# Reading a nanobody interface on a STAS/SEC14 domain protein

The starting design is a 122-residue nanobody that lies along a helix of its target, a STAS/SEC14 domain-containing protein from an uncultured Sphingomonas species.

Target: MPAAQDQPSFHFDVDVDLGVLCVTLRGFWTLETVERYTAALLAHAAVRASDPPLQGVLTDLRAAHLHRATVERALAEFHRRHAPRIARLAVVVRSSLEAEQAFRISVAEETRSFATVEAALQWLA

Starting nanobody: QVQLQESGGGLVQAGDSLRLSCTTSGSTFIIILMGWFRQAPGEEREFGASITSSGITNYADSVKGRFTISRDNAKNTVYLQMNSLKAEDTAVYYCAAHSSDLPGPNWGGFYWGQGTQVTVSS

Backbone model:
């Protein structure tokens, strides 16, 4: 079984004190994964409609494989049309290739890459 | 503008079933996601179930296995079949839709129905 680490998944958590959405992506994503993820983001936003706006987003990509071009394009399209405007996106990555892909997907006013969650959170604080 | 109309709520006994319906009307915009959310008195609104335009479904853990969301695209209607109802399912149930005309700066751009009351007596 190749592949607990290849099985696609995602997890959301909100750091209420910082106003930061923390997202962890895992595995090798497909277009079906993108559809589940974007539906989950929309549902999460619906339940947060009366909460204060998010100040930023942290996306931890260290357990995800680099996305195929079709998946990258679908995520970029979703964020361009649907994602909230955010000031800062921190991406936590293992390599410059993941960072470059994340920059192409991002719609944030400022996007930076980091090697660790701790450094990313310090920048978002 | 997308308009949503819920129906099917009511008062039932624990263990009973209900089927909620939500019909969309109005706009030429593509409905990307439809879902059911619920809010009990004094509580925050919570996610129940959703279905995408391609038919991918998602459920909150508290209802998984008991509730089934489905859609009939010819009728622009989404259904929530609620089985094995419990007192804790008592809430106002809201239908919501995210459509292609809501690309704003906030993912929370949903059209909402007025809600339908479901009350489960023990």
């Amino acid at each position: 079984m190749p592949a607990a680490q290849d099985q696609p998944s995602f997890h959301f958590d909100v750091d209420v004190d910082l106003g930061v959405l923390c997202v962890t992506l895992r595995g090798f994503w497909t277009l079906e994964t993108v559809e589940r993820y974007t539906a989950a983001l929309l549902a999460h936003a619906a339940v947060r409609a009366s909460d204060p706006p998010l100040q930023g987003v942290l996306t931890d990509l260290r357990a995800a494989h680099l996305h195929r071009a079709t998946v990258e394009r679908a995520l970029a399209e979703f964020h361009r049309r649907h994602a909230p405007r955010i000031a800062r996106l921190a991406v936590v990555v293992r390599s410059s290739l993941e960072a470059e892909q994340a920059f192409r997907i991002s719609v944030a006013e400022e996007t930076r890459s980091f090697a660790t969650v701790e450094a990313a959170l310090q920048w978002l604080a | 503008q997308v308009q949503l109309q819920e129906s099917g709520g009511g008062l039932v006994q624990a263990g009973d079933s209900l089927r909620l319906s939500c019909t969309t009307s109005g706009s030429t915009f593509i409905i990307i996601l439809m879902g059911w959310f619920r809010q009990a008195p004094g509580e925050e609104r919570e996610f129940g179930a959703s279905i995408t335009s391609s038919g991918i479904t998602n459920y909150a853990d508290s209802v998984k296995g008991r509730f089934t969301i489905s859609r009939d695209n010819a009728k622009n209607t989404v259904y929530l079949q609620m089985n094995s109802l419990k007192a804790e399912d008592t809430a106002v149930y809201y239908c919501a839709a995210h459509s292609s005309d809501l690309p704003g700066p906030n993912w929370g751009g949903f059209y909402w129905g007025q809600g339908t009351q479901v009350t489960v007596s023990s």

Numbering is sequential along each chain. Binder L33, F37, F47, F110 and W112 cover a nonpolar stripe formed by target A39, L42, A43, A46 and V47. CDR2 meets target E35 and R36, while CDR3 reaches target H82 and P84.

All structures and binding outcomes here come from computation, not experiment. Each trial makes replacements in the binder and is compared with the incumbent, the best design so far.

## Trial 1

Problem: What does N106V/G108T do in CDR3?

Solution: It is expected to hurt greatly. Both original residues only graze the target, N106 at P84 and G108 at A45 and A46, yet the variant cannot be placed reliably. Branched side chains may distort the loop.

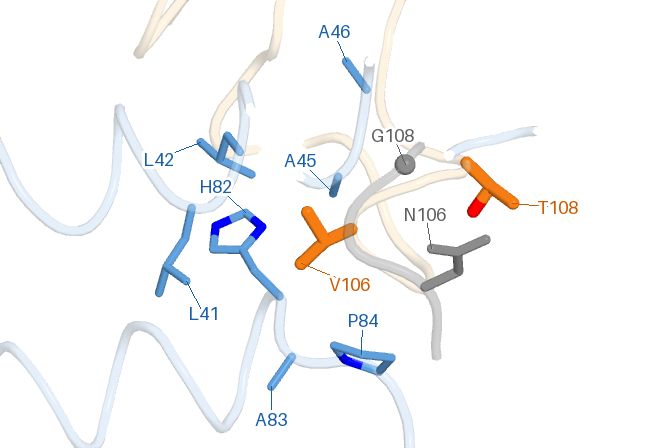
N106V/G108T near target A45, A46 and P84, with old side chains gray, new ones orange and target residues blue. These views use one predicted model apiece and draw its polar contacts as dashes; the text counts only contacts that most of the models share.

## Trial 2

Problem: How does S54R/G104N, in CDR2 and CDR3, compare?

Solution: It ranks about level, so the incumbent stays. R54 trades serine's hydrogen bond to target E35 for a salt bridge, and N104 brushes target P84. One polar contact may simply substitute for another.

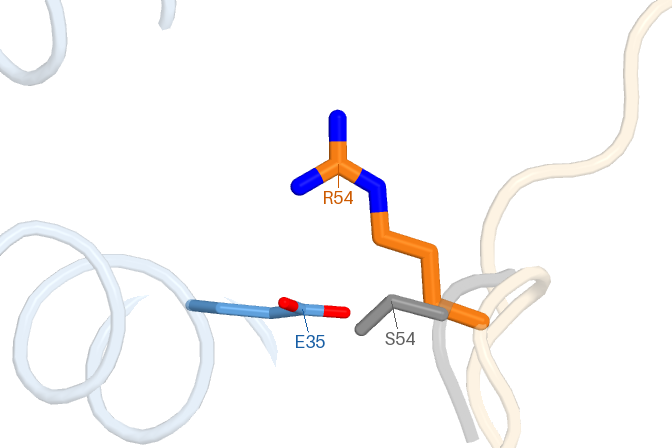
S54R beside target E35.

## Trial 3

Problem: What follows from I56V/F110W, in CDR2 and CDR3?

Solution: The pair is computed to be favorable and becomes the incumbent. V56 gives up target E32 but keeps E35 and R36. W110 adds target A43 to L42 and A46, plausibly because a broader ring covers small alanines well. Binder H98 loses its hydrogen bond to target H82. Neither replacement can be credited alone.

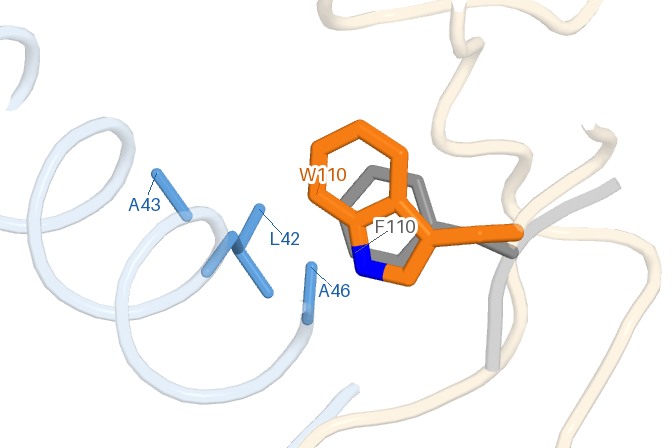
F110W with target L42, A43 and A46.

## Trial 4

Problem: How does T52Q/V56I fare in CDR2?

Solution: A much weaker binder is expected. Q52 hydrogen-bonds to the backbone of target E35 and reaches A39, while I56 regains target E32. Binder W110 loses target A43, so the longer side chains may shift the fit.

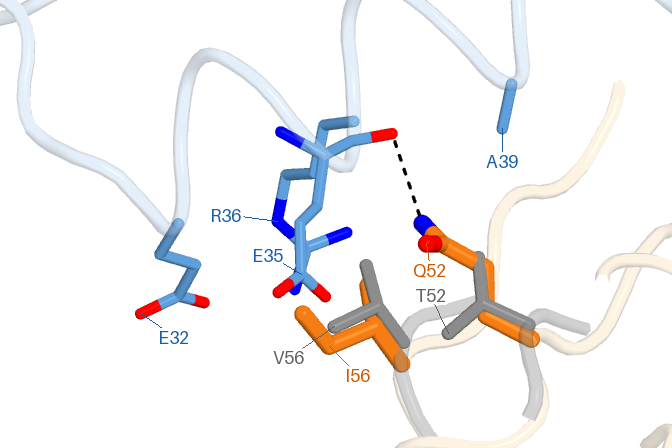
T52Q/V56I with target E32, E35, R36 and A39.

## Trial 5

Problem: What is the effect of N58Q/W107H, in CDR2 and CDR3?

Solution: The ranking hardly moves. Q58 exchanges a hydrogen bond to the backbone of target R36 for packing on A39 and A40. H107 abandons tryptophan's broad nonpolar contact, including target L21, F78 and P84. The contacts do not explain why this costs so little.

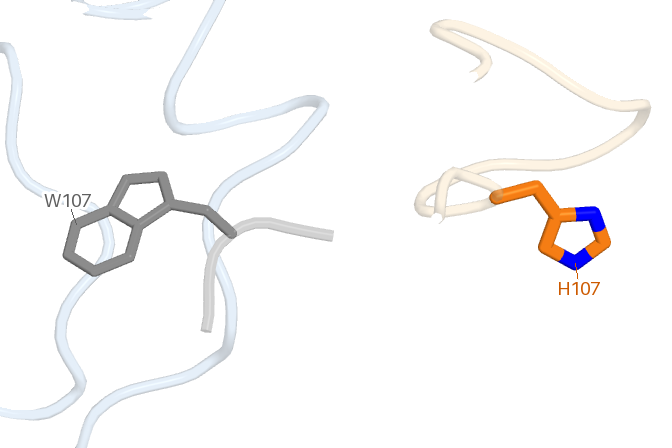
W107H with the old binder laid onto the new pose and no target residue close enough to draw.

## Trial 6

Problem: Where does T52S/N106T, in CDR2 and CDR3, rank?

Solution: It ranks worse. S52 preserves the hydrogen bond to target E35, and T106 rests against target P84, but binder W110 slips off target A43. These modest changes leave the cause unclear.

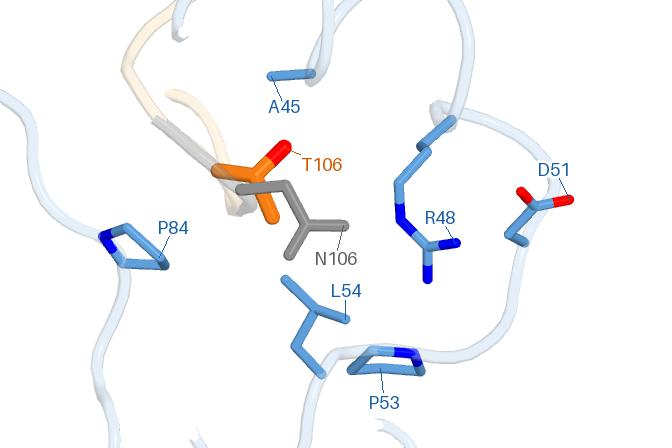
N106T near target A45, R48, D51 and P84.

## Trial 7

Problem: What happens with L33I/T52D, in CDR1 and CDR2?

Solution: This is computed to be strongly unfavorable, with no dependable binding arrangement. Aspartate would put negative charge beside target E35, and isoleucine may fit target A39 and L42 less well than leucine.

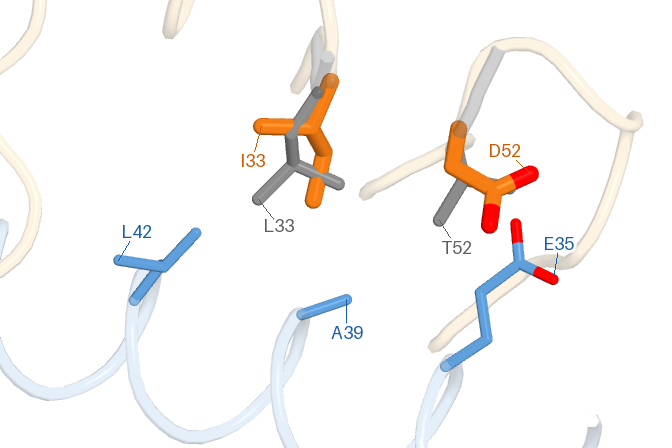
L33I/T52D laid onto the earlier design's pose, with target E35, A39 and L42.

## Trial 8

Problem: What does T52K/N58D do in CDR2?

Solution: It is expected to hurt. K52 gains a salt bridge to target E35 and a hydrogen bond to T38. However, D58 loses the bond to target R36's backbone, and binder V56 also leaves R36. The losses may outweigh the charge pairing.

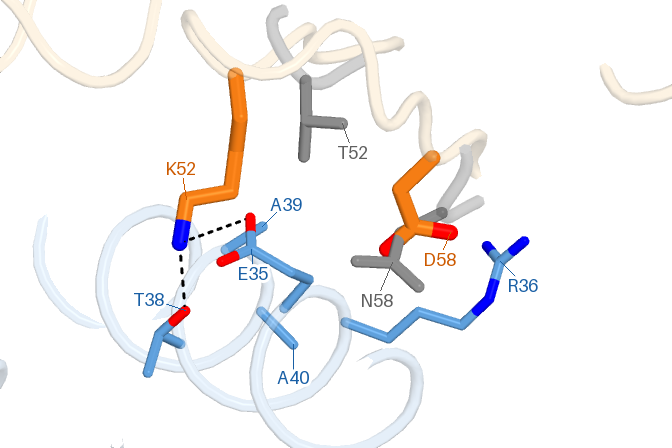
T52K/N58D with target E35, R36, T38, A39 and A40.

## Trial 9

Problem: How does V56G/W110F, in CDR2 and CDR3, compare?

Solution: It ranks far worse, and its placement is uncertain. Glycine removes the side chain lying against target E35 and R36 and may loosen CDR2, while phenylalanine offers the target helix a smaller ring.

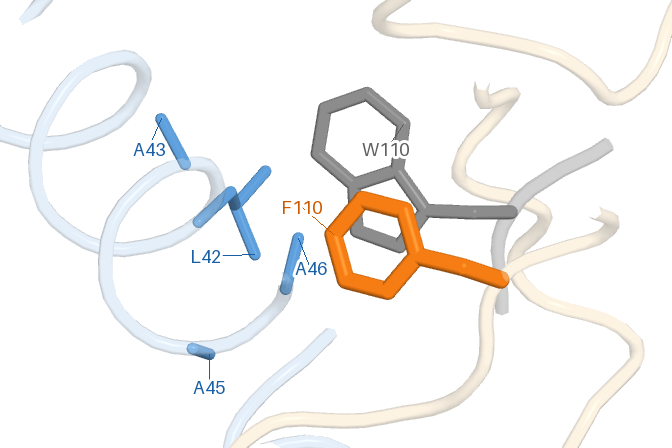
W110F with target L42, A43, A45 and A46.

## Trial 10

Problem: What follows from I32D/W110F, in CDR1 and CDR3?

Solution: Predicted binding is essentially unchanged. D32 loses isoleucine's faint contact with target L42 and H82, while F110 still covers target L42 and A46. Phenylalanine is tolerated here, which casts suspicion on V56G in trial 9.

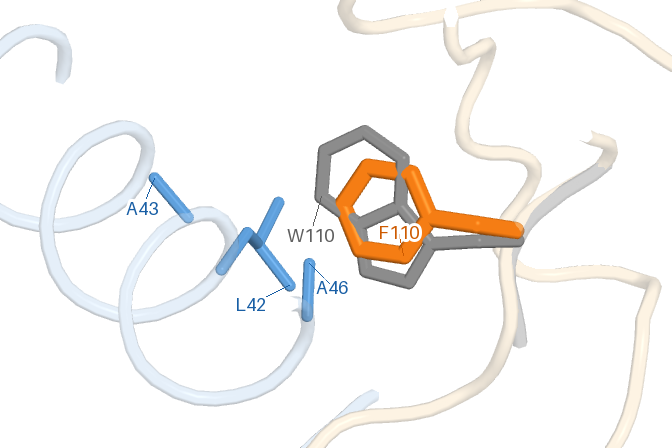
W110F with target L42, A43 and A46.

## Trial 11

Problem: How does N106V/W110F fare in CDR3?

Solution: The variant is expected to be a far weaker binder, and no trustworthy complex emerges. Given trials 1 and 10, N106V is the likelier cause. Asparagine only skims the target around P84, so its role may be shaping the loop.

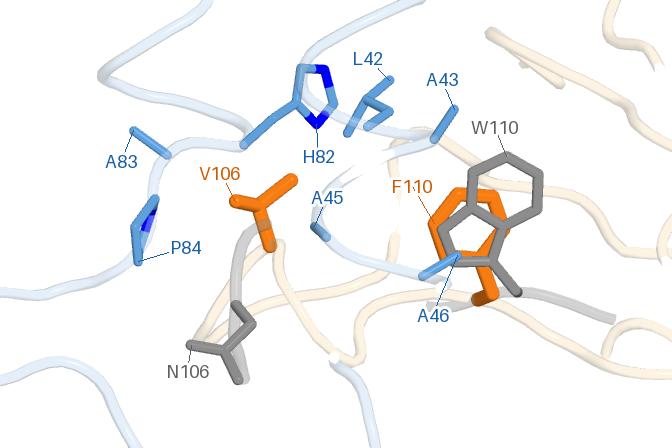
N106V/W110F with target L42, A46, H82 and P84.

## Trial 12

Problem: What is the effect of I32F/S100P, in CDR1 and CDR3?

Solution: It is expected to help, and it becomes the incumbent. F32 turns a glancing contact into packing across target E35, T38, L42 and H82. P100 meets target R81 and H82, where serine made no lasting contact, and binder D101 gains a salt bridge to R81. The aromatic ring may fill space between helices while proline steadies the loop, though their contributions are not separated.

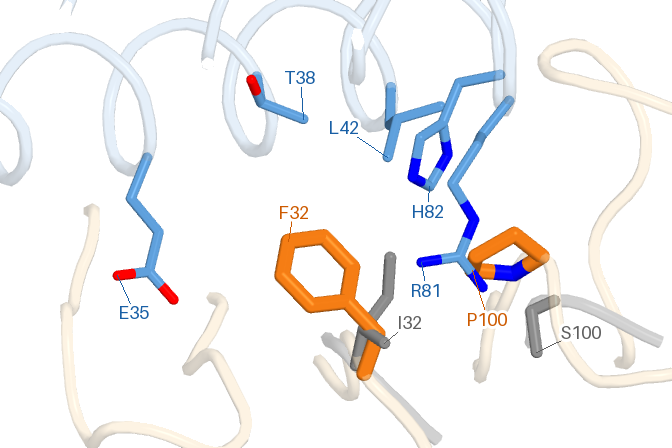
I32F/S100P with target E35, T38, L42, R81 and H82.

## Trial 13

Problem: Where does S53K/N106G, in CDR2 and CDR3, rank?

Solution: It roughly ties with the incumbent, which stays. Position 53 remains clear of the target, and G106 grazes target H82 and P84. Glycine, like asparagine, readily adopts unusual backbone angles, which may suit this loop.

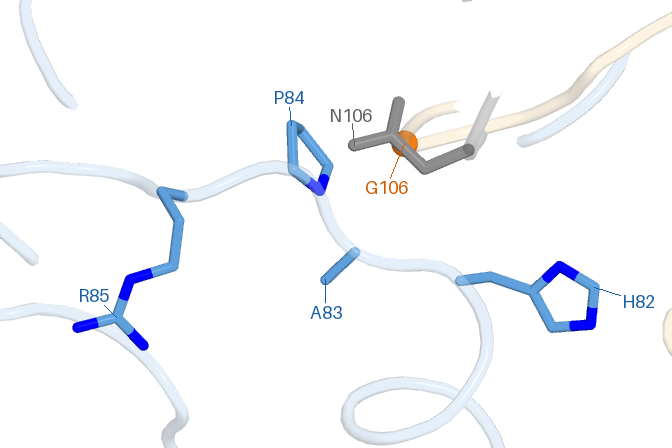
N106G near target H82, A83, P84 and R85.

## Trial 14

Problem: What happens with N58L/N106R, in CDR2 and CDR3?

Solution: The pair is computed to be unfavorable. L58 touches target A40, but its side chain cannot hydrogen-bond to target R36. R106 bonds to the backbone of target R80 and R81, perhaps at the price of crowding positive charges together.

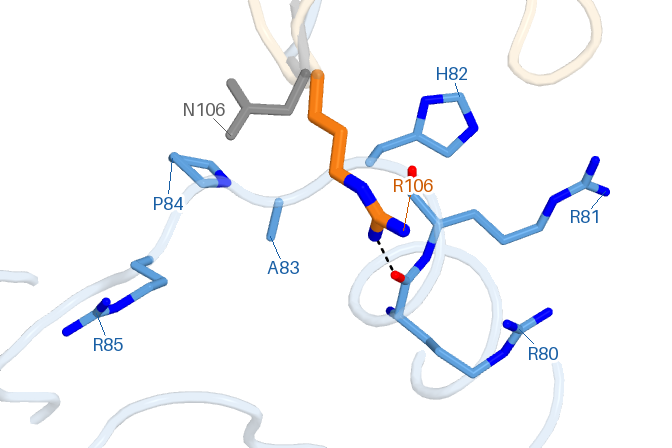
N106R with target R80, R81 and H82.

## Trial 15

Problem: What does S50V/N106K do, in CDR2 and CDR3?

Solution: A weaker binder is expected. V50 gains target A43, and K106 bonds to the backbone of target R80. Meanwhile, binder F32 loses target H82 and binder E44 approaches target D51, a like charge. These knock-on changes may cancel the gains.

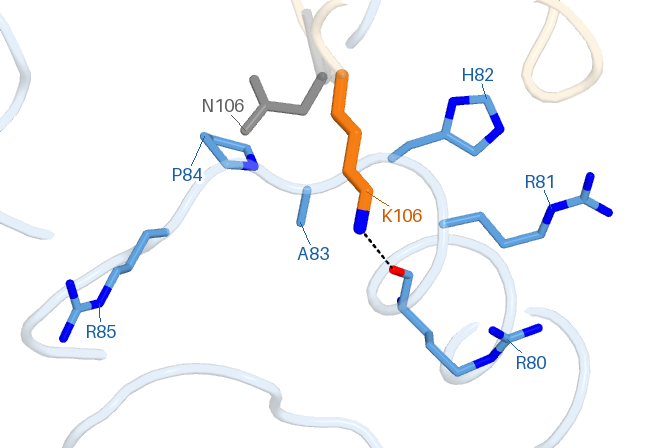
N106K with target R80, R81 and H82.

## Trial 16

Problem: How does S54N/H98M, in CDR2 and CDR3, compare?

Solution: It ranks much worse and cannot be positioned with confidence. In the incumbent, S54 hydrogen-bonds to target E35, while H98 lies against target L42 and bonds to H82. Methionine is unlikely to keep that bond, but either replacement could be responsible.

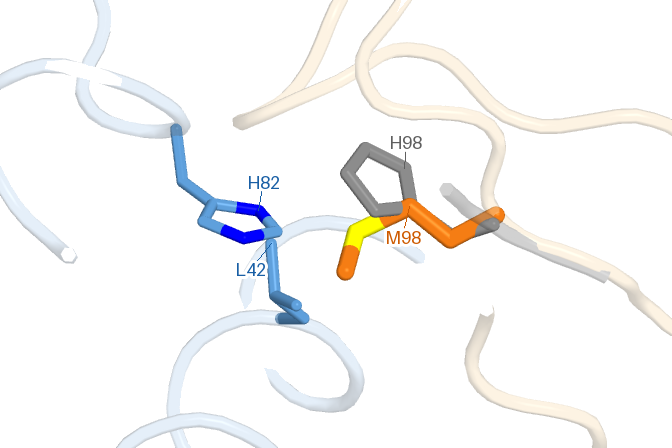
H98M laid onto the earlier design's pose, with target L42 and H82.

## The resulting design

The overall best comes from trial 12 and carries I32F/I56V/S100P/F110W. It ranks far better than the start, with moderate confidence in its predicted interface.

Final nanobody: QVQLQESGGGLVQAGDSLRLSCTTSGSTFIIFLMGWFRQAPGEEREFGASITSSGVTNYADSVKGRFTISRDNAKNTVYLQMNSLKAEDTAVYYCAAHSPDLPGPNWGGWYWGQGTQVTVSS

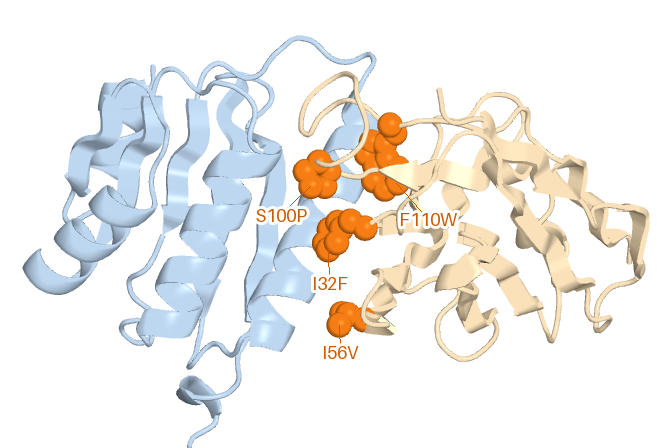
The final complex, with the target pale blue, the binder pale orange and side chains that differ from the start as orange spheres.

## What this target wants

The predictions favor nonpolar cover for target A39, L42, A43, A46 and V47, supplied by binder L33, F37, F47, W112 and an aromatic residue at 110. Target E35 and R36 suit small hydrogen-bonding side chains at binder 52, 54 and 58, with compact V56 alongside, although R54 and Q58 are tolerated. Toward target R81 and H82, the favored binder combination is aromatic F32, hydrogen-bonding H98, rigid P100 and acidic D101.

Because replacements come in pairs, the cautions are inferences. The predictions argue against replacing binder T52 or H98, against glycine at 56, and against branched or positively charged residues at 106. Extra contacts alone do not reliably improve predicted binding.